# Substitutions in a minibinder against FAM96A

A histidine beside a cysteine marks the binding site on the target, the MIP18 family protein FAM96A from Dictyostelia. A 64-residue minibinder lays two helices against this site.

Target sequence: MIMNYNVIDKIDVFDIIRHIKDPEFPKTLEELKVVNEDWITVIDNNDINDSDDINNNNNENYKGYCFIKILFQPTVPHCHLAPTIALCIREKIKEYLPKRSKIEIYIKKGTHQTEDEINKQINDKERIIAALENPEIFQLVKKCIKEDDY

Starting binder: SNEERERQIREAVQRFIYSLWNLMILIAIRAGPSGKLTEEDKRKALEQLEEIVERFIRDLEAVQ

The predicted pose of the binder on its target:
């Protein structure tokens, strides 16, 4: 039988990332205006083909993946916080989104060379993996993305 | 009161600690798999640490 799944859109992604806590301020990324629904672009692989690809209805591993591009704006004057925010966004989407994704994350307003360099670094898979292998960094990221139950 | 002063000190310490964590993450991202920073990255990290310390001192000086 067919196995239908929801197409992921920008609202789904925003709902995942909006509640991430900023590590320096006890506020969410939405409250700090660091993230915005309009700054998210999603291209879901389900839109690539017609019904013929649905014929793989018995193979859940073929469900494909979606492409997600996120712009964000750090609210503090120190751009050195941008890598932390990017790690949190990546890890929360990995944990909460129900399908595989390829994620690109960029600082929305680039006014000098440092932001371009940071944008390249936060999209470098080897740098991301190396940072998250540090258990203290991983634990901080997990703390920032944990949903409050209070 | 002494309770308010203690609360302000705890908040300043917490902000300082979180700022150090954020700097650690930035350093890790800049270093990447090699674990090494360029001389420019080392200089920027020191400047950022100095700014964090200065902010902490100002927070403490504001405690009454």
């Amino acid at each position: 039988m067919i196995m239908n799944y929801n197409v992921i859109d920008k609202i789904d992604v925003f709902d995942i990332i909006r509640h991430i806590k900023d590590p320096e301020f006890p506020k969410t990324l939405e409250e700090l205006k660091v993230v915005n629904e309009d700054w998210i672009t999603v291209i879901d692989n389900n839109d690539i083909n017609d019904s013929d690809d649905i014929n793989n209805n018995n193979n859940e591993n073929y469900k494909g993946y979606c492409f997600i591009k996120i712009l964000f704006q750090p609210t503090v004057p120190h751009c050195h916080l941008a890598p932390t925010i990017a790690l949190c966004i990546r890890e929360k989407i990995k944990e909460y989104l129900p399908k595989r994704s390829k994620i690109e994350i960029y600082i929305k307003k680039g006014t000098h060379q440092t932001e371009d360099e940071i944008n390249k670094q936060i999209n470098d898979k080897e740098r991301i993996i190396a940072a998250l292998e540090n258990p203290e960094i991983f634990q901080l990221v997990k703390k920032c993305i944990k949903e409050d139950d209070y | 009161s002494n309770e308010e002063r203690e609360r302000q000190i705890r908040e300043a310490v917490q902000r300082f600690i979180y700022s150090l964590w954020n700097l650690m993450i930035l350093i890790a991202i800049r270093a990447g798999p090699s674990g090494k920073l360029t001389e420019e990255d080392k200089r920027k990290a020191l400047e950022q640490l100095e700014e964090i310390v200065e902010r902490f001192i100002r927070d403490l000086e504001a405690v009454q």

That histidine is target H80. Every structure and every change in binding described here is computed, not measured.

Each step alters the template, meaning the best design so far, and its substitutions are carried forward only if predicted binding improves. Residues belong to the binder unless identified as the target's.

## Step 1: I25N/R30L

I25 rests against target P83, T84 and I137, and R30 makes a backbone hydrogen bond to target R127. Is I25N/R30L a stronger binder, a weaker binder or unchanged?

Prediction: A weaker binder. The variant has no reliable modelled pose. Placing polar asparagine in a largely nonpolar patch is a plausible cause, though R30L may contribute.

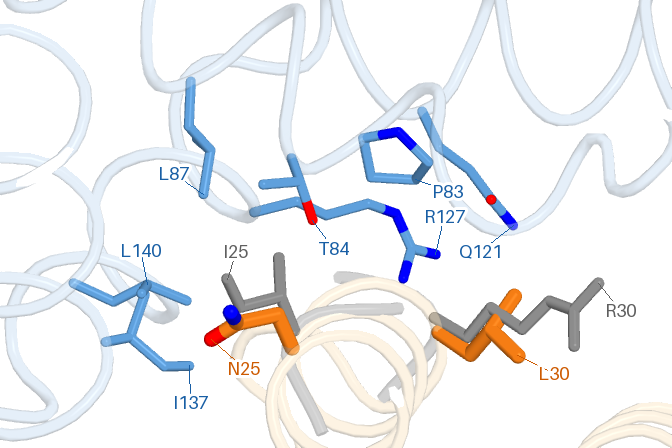
I25N/R30L overlaid on the template's pose, with old side chains gray, new ones orange and target residues, including P83, T84 and R127, blue. Each close-up shows one of several predicted models, with close polar atoms joined by dashes; a bond that most other predictions lack is treated as absent in the text.

## Step 2: L26H/R30Y/A31Y

L26 contacts target H80 and P83, while target R127 bonds to the R30 backbone and grazes A31. Is L26H/R30Y/A31Y an upgrade over the template?

Prediction: No, it is a downgrade. Its placement on the target is uncertain. Three new rings may crowd this end of the first helix.

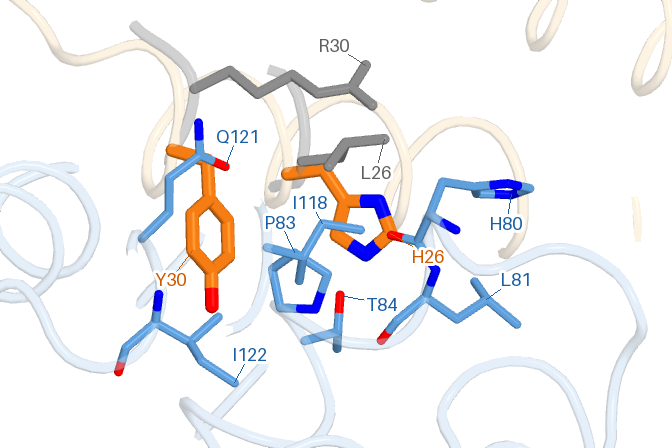
L26H and R30Y overlaid on the template's pose, near target H80, P83 and Q121.

## Step 3: Y18L/I29F

Y18 lies against target P23 and E24. I29 nestles among target P83, L87 and A131, its backbone bonded to target R127. Does Y18L/I29F outperform the template?

Prediction: No, it underperforms. No dependable pose emerges. Phenylalanine may be too bulky for the space isoleucine fills, but its effect cannot be separated from that of Y18L.

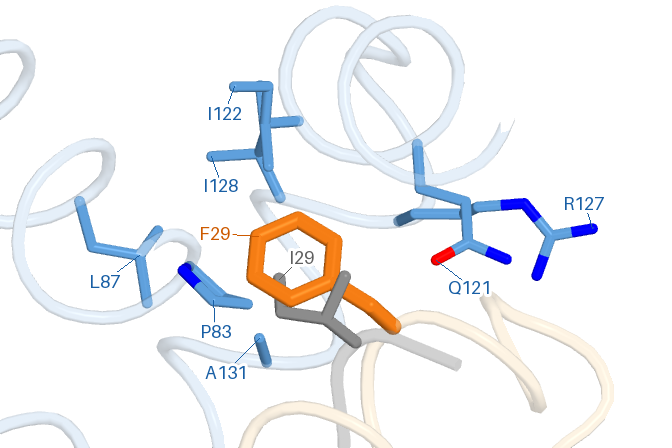
I29F among target P83, L87, R127 and A131.

## Step 4: Y18N/S19N/E51Y

Y18 touches target P23 and E24, S19 hydrogen-bonds to target E24, and E51 just reaches target H78. Does Y18N/S19N/E51Y gain or lose affinity?

Prediction: It gains modelled affinity and becomes the template. N19 hydrogen-bonds to target E24 and H80, Y51 lies against target H78 and H80, and Q48 adds a bond to target H80. Fuller engagement of the histidines probably outweighs the fainter contact at position 18 and the separation of I29 from target L87.

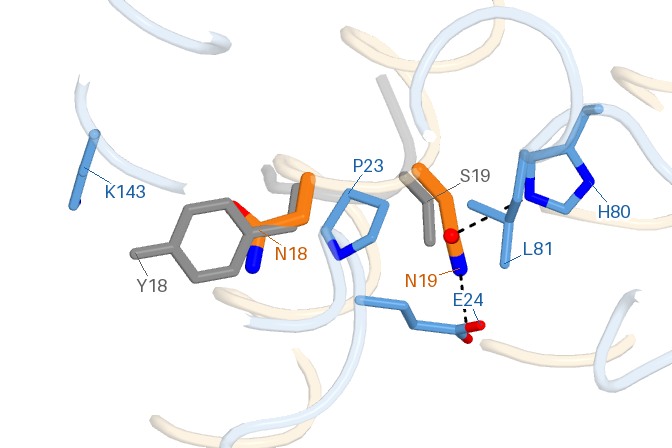
Y18N and S19N beside target P23, E24 and H80.

## Step 5: W21Q/A31E

W21 leans on target E136 and L140, and A31 brushes target R127. Does W21Q/A31E make the binder bind better?

Prediction: Yes, computed binding goes up, and both substitutions are kept. Q21 retains only target L140, and E31 remains marginal. N22 gains a hydrogen bond to the backbone of target P23 but loses packing against target T84, while Q48 reaches target C79. Neither substituted residue gains a contact, so the benefit may come from a small resettling of the helices.

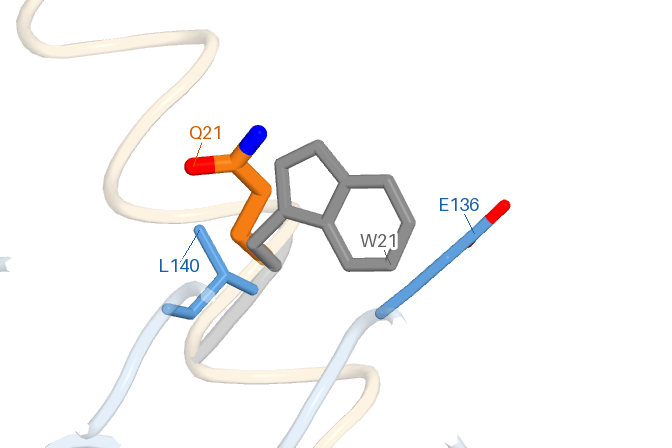
W21Q beside target E136 and L140.

## Step 6: N18T/N22E/R55L

N18 skims target P23 and E24. N22 hydrogen-bonds to target P23 and T84 and touches target H80 and L81, while R55 forms a salt bridge with target E24. Is N18T/N22E/R55L stronger, weaker or unchanged as a binder?

Prediction: Much weaker. T18 touches target E24 and E22 bonds to target T84, but the bond to target P23 disappears, as do the links from positions 19 and 55 to target E24. Adding an acid while removing a base near that glutamate is probably unfavorable.

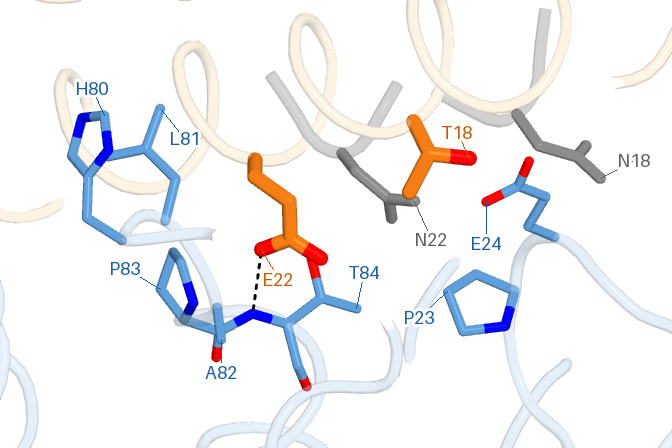
N18T and N22E near target P23, E24 and T84.

## Step 7: I29Y/R30S/D41R

I29 contacts target P83, Q121 and A131, and both it and R30 make backbone bonds to target R127. D41 sits near the like charge of target E117. Is I29Y/R30S/D41R an upgrade?

Prediction: No, it is a large downgrade, with no trustworthy pose. Arginine should suit target E117, so the likelier trouble is tyrosine's bulk at position 29 or serine loosening the helix.

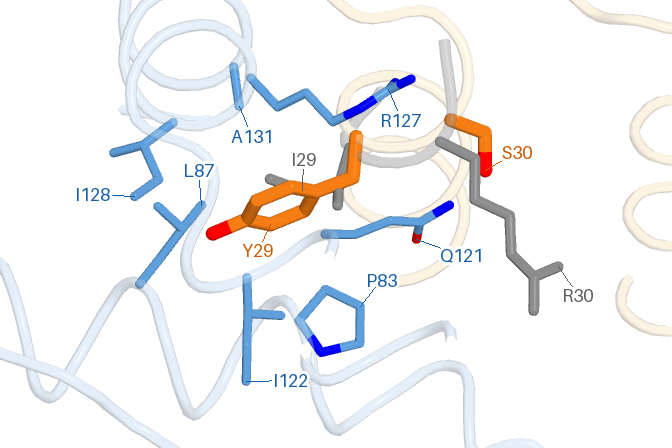
I29Y and R30S near target P83, Q121 and R127.

## Step 8: Q48E/Y51F

Q48 touches target C79 and hydrogen-bonds to the side chain and backbone of target H80. Y51 covers target H78 and H80. Does Q48E/Y51F outperform the template?

Prediction: Yes, it outperforms and becomes the template. E48 keeps the glutamine's bonds and adds one to target H78, and F51 extends its packing to target V76, although N19 loses its bond to target H80. A carboxylate can accept hydrogen bonds from both histidines, and phenylalanine suits a valine neighbor, so either substitution could be helping.

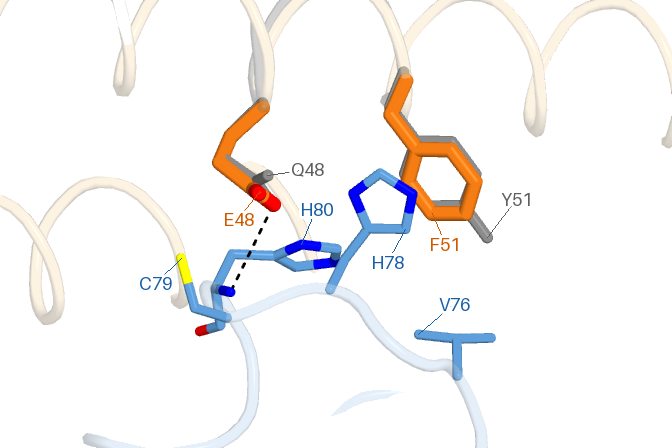
Q48E/Y51F against target V76, H78, C79 and H80.

## Step 9: N18F/L26Y/E48Y

N18 now bonds to the backbone of target E24, L26 touches target C79, H80 and P83, and E48 bonds to target H78 and H80. Does N18F/L26Y/E48Y gain or lose affinity?

Prediction: It loses much of its modelled affinity. F18 reaches target P23 and L140, and both tyrosines touch target H80, but the hydrogen bonds from positions 18, 19 and 48 vanish. Aromatic packing seems a poor exchange for them.

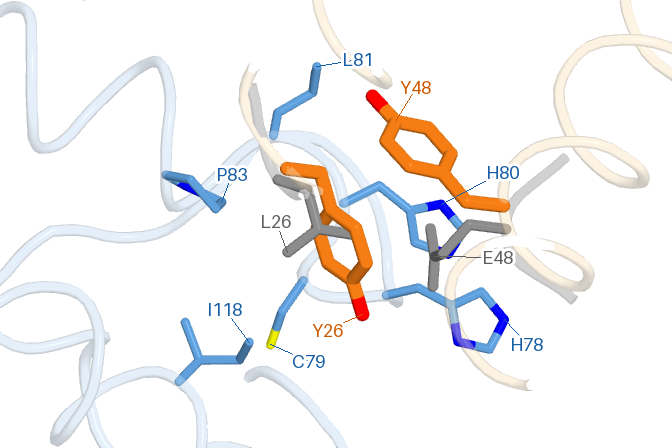
L26Y and E48Y around target H78, H80 and P83.

## Step 10: E31I/E48M

E31 scarcely meets target R127, whereas E48 bridges target H78 and H80. Does E31I/E48M improve binding?

Prediction: No, it is expected to bind far worse. The model cannot place it reliably. Methionine cannot reproduce the carboxylate's hydrogen bonds, which makes E48M the likelier cause.

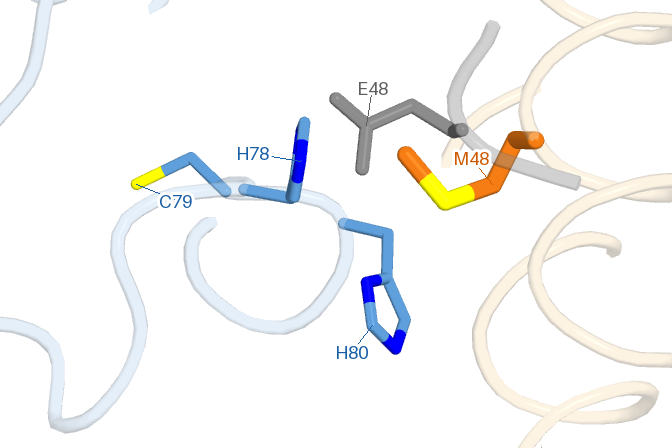
E48M beside target H78, C79 and H80.

## Step 11: R30G/D41N/E48A

The R30 backbone bonds to target R127, D41 lies near target E117, and E48 holds target H78 and H80. Does R30G/D41N/E48A count as a stronger binder, a weaker one or neither?

Prediction: A weaker binder. G30 keeps the backbone bond, which needs no side chain, and N41 grazes target Q121. A48 still touches target H80 but makes no hydrogen bonds to it, a probable source of the decline.

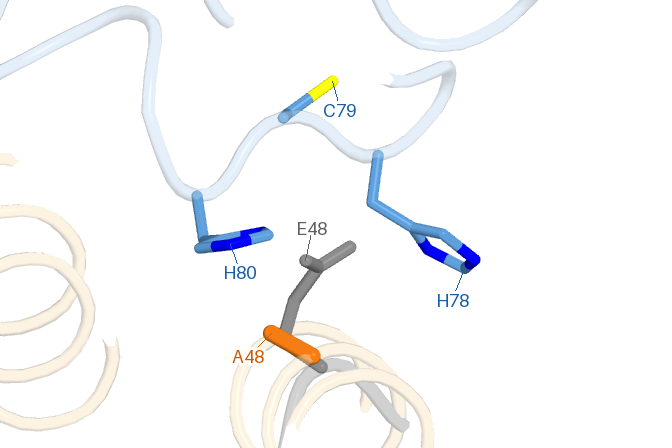
E48A beside target H78, C79 and H80.

## Step 12: I29L/D41A/E48D

I29 fits against target P83, Q121 and A131, D41 neighbors target E117, and E48 spans target H78 and H80. Is I29L/D41A/E48D an upgrade?

Prediction: No, it is a steep downgrade. L29 stays packed and A41 makes no lasting contact, while D48 hardly reaches target H80 and N22 loses its bond to target P23. Aspartate has glutamate's charge but is one carbon shorter, suggesting that reach matters at position 48.

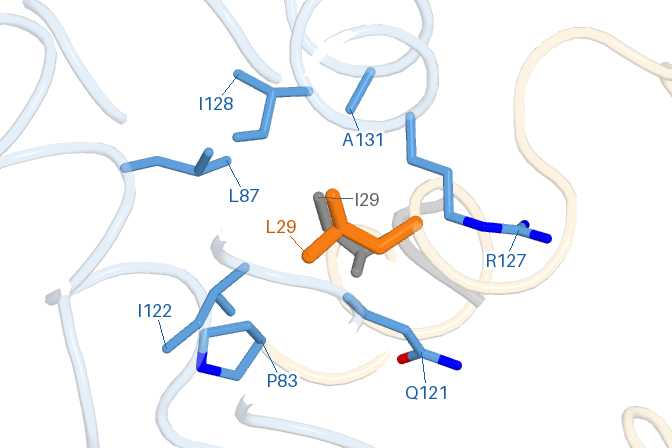
I29L among target P83, R127, I128 and A131.

## Step 13: N18I/L23V/F51Y

N18 bonds to the backbone of target E24, L23 brushes target H80, and F51 covers target V76, H78 and H80. Does N18I/L23V/F51Y outperform the template?

Prediction: No, it underperforms badly. V23 meets target H80, but Y51 gives up target V76, and the bonds from positions 18 and 22 to the target backbone are lost. Since tyrosine served at position 51 in earlier templates, those missing bonds may matter more.

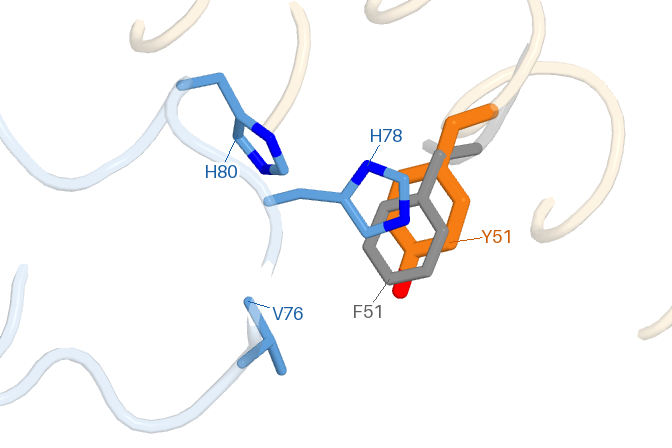
F51Y against target V76, H78 and H80.

## Step 14: N19S/N22A/F51E

N19 bonds to target E24, N22 bonds to target P23 and T84, and F51 rests on target V76, H78 and H80. Does N19S/N22A/F51E gain or lose affinity?

Prediction: It loses computed affinity. S19 still bonds to target E24, but A22 offers only packing, E51 makes scant contact, and E48 loses its bond to target H78. Losing both polar links and aromatic cover probably accounts for the drop.

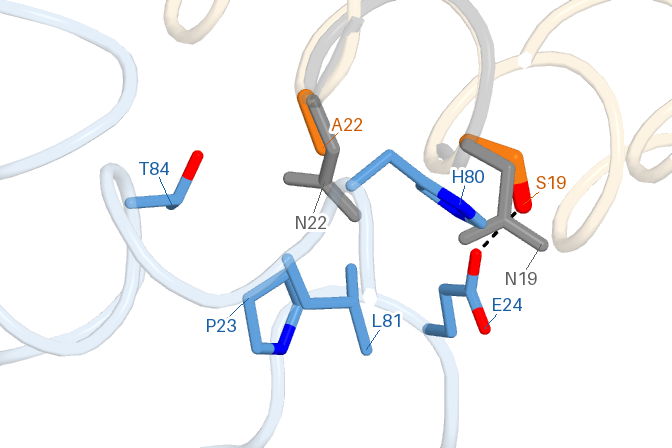
N19S and N22A near target P23, E24, H80 and T84.

## Step 15: P33H/I52Y

P33, in the binder's loop, touches target E126 and R127, and I52 touches target H80. Does P33H/I52Y make binding better?

Prediction: No, modelled binding is far worse, and the pose is unresolved. Removing proline may loosen the turn between the helices, or tyrosine may crowd the target histidine.

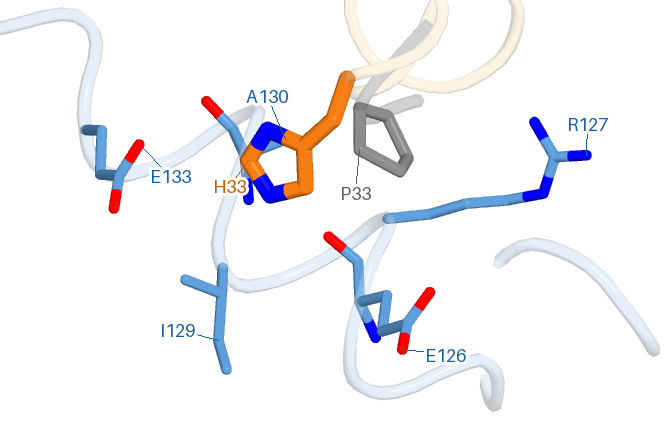
P33H overlaid on the template's pose, near target E126, R127 and A130.

## Step 16: I29Y/R55M

I29 sits among target P83, Q121 and A131, and R55 pairs with target E24. Is I29Y/R55M a stronger binder, a weaker binder or no different?

Prediction: A far weaker binder. As with the other aromatic substitutions at position 29, no convincing pose appears. That pattern suggests limited room, although methionine also cannot form the salt bridge.

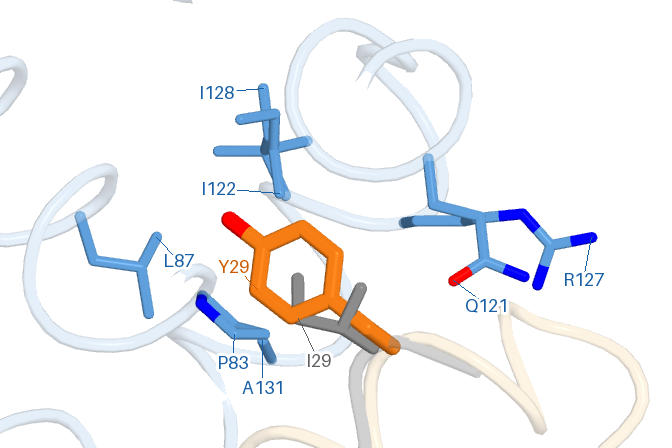
I29Y among target P83, L87, Q121 and A131.

## Step 17: N18Y/P33Y/F51S

N18 bonds to target E24, P33 meets target E126 and R127, and F51 lies across target V76, H78 and H80. Is N18Y/P33Y/F51S an upgrade?

Prediction: No, it is a major downgrade. Three separate contact points change together, and without a reliable pose the loss cannot be assigned among them.

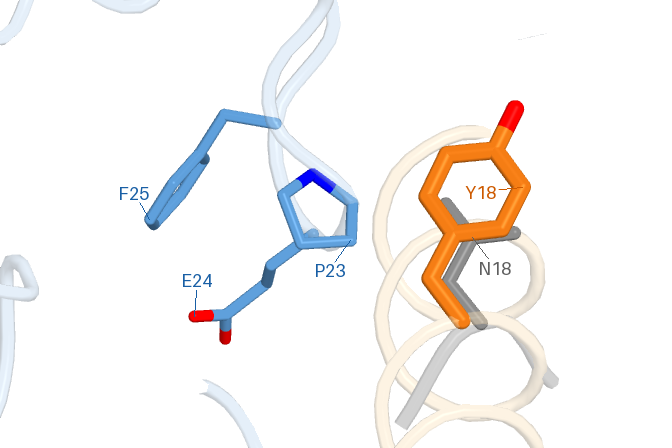
N18Y overlaid on the template's pose, near target P23, E24 and F25.

## Step 18: R15W/I52Q

R15 lies along target E24 and F25, and I52 abuts target H80. Does R15W/I52Q outperform the template?

Prediction: No, it underperforms by a wide margin. W15 touches the same residues, but Q52 nearly loses target H80, and N18 and N19 both stop hydrogen-bonding to target E24. Tryptophan may displace these neighbors, and it removes a positive charge beside the target's acid.

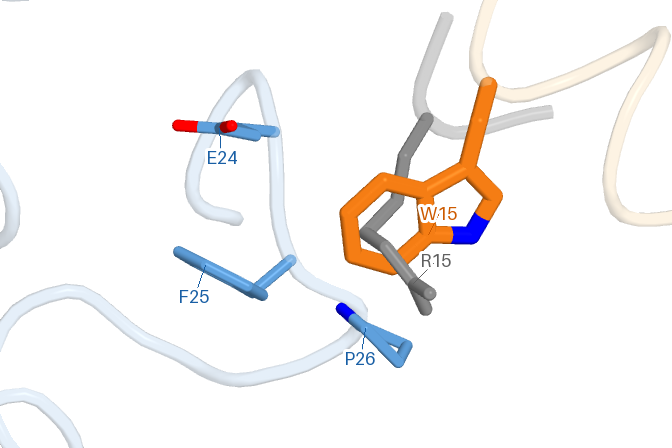
R15W beside target E24, F25 and P26.

## Step 19: R30E/E31Y

Target R127 bonds to the R30 backbone and lightly touches E31. Does R30E/E31Y gain or lose affinity?

Prediction: It loses a great deal of expected affinity and has no settled pose. The template's contacts do not explain this, since neither side chain has a substantial target partner.

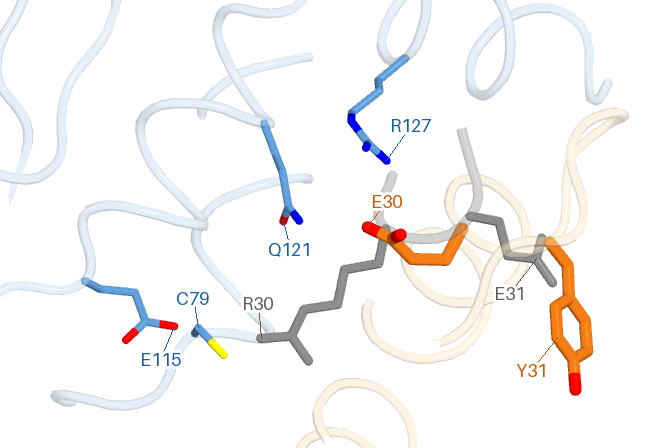
R30E/E31Y overlaid on the template's pose, near target E115, Q121 and R127.

## What the target wants

The best design is the template from step 8. It carries Y18N/S19N/W21Q/A31E/Q48E/E51F relative to the start and is predicted to bind far better.

Final binder: SNEERERQIREAVQRFINNLQNLMILIAIREGPSGKLTEEDKRKALEELEFIVERFIRDLEAVQ

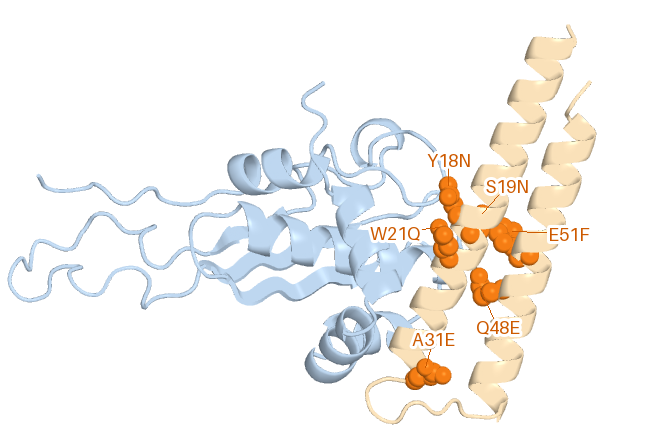
The final complex, with the target pale blue, the binder pale orange and side chains that differ from the start as orange spheres.

Because every step combines substitutions, preferences at single positions are inferences. Around target H78 and H80, the predictions favor glutamate at binder position 48 for its reach and hydrogen bonds, with phenylalanine at 51 and aliphatic L26 and I52 alongside. At the target's P23 and E24 loop, they favor neutral hydrogen-bonding asparagines at 18, 19 and 22, flanked by positively charged R15 and R55. Around target P83, they favor keeping the compact hydrophobic I25 and I29, with the backbone at 29 and 30 bonded to target R127 and P33 in the turn.

The predictions argue against aromatic rings at 29, shorter or nonpolar residues at 48, and trading the hydrogen bonds and positive charges around target E24 for hydrophobic bulk.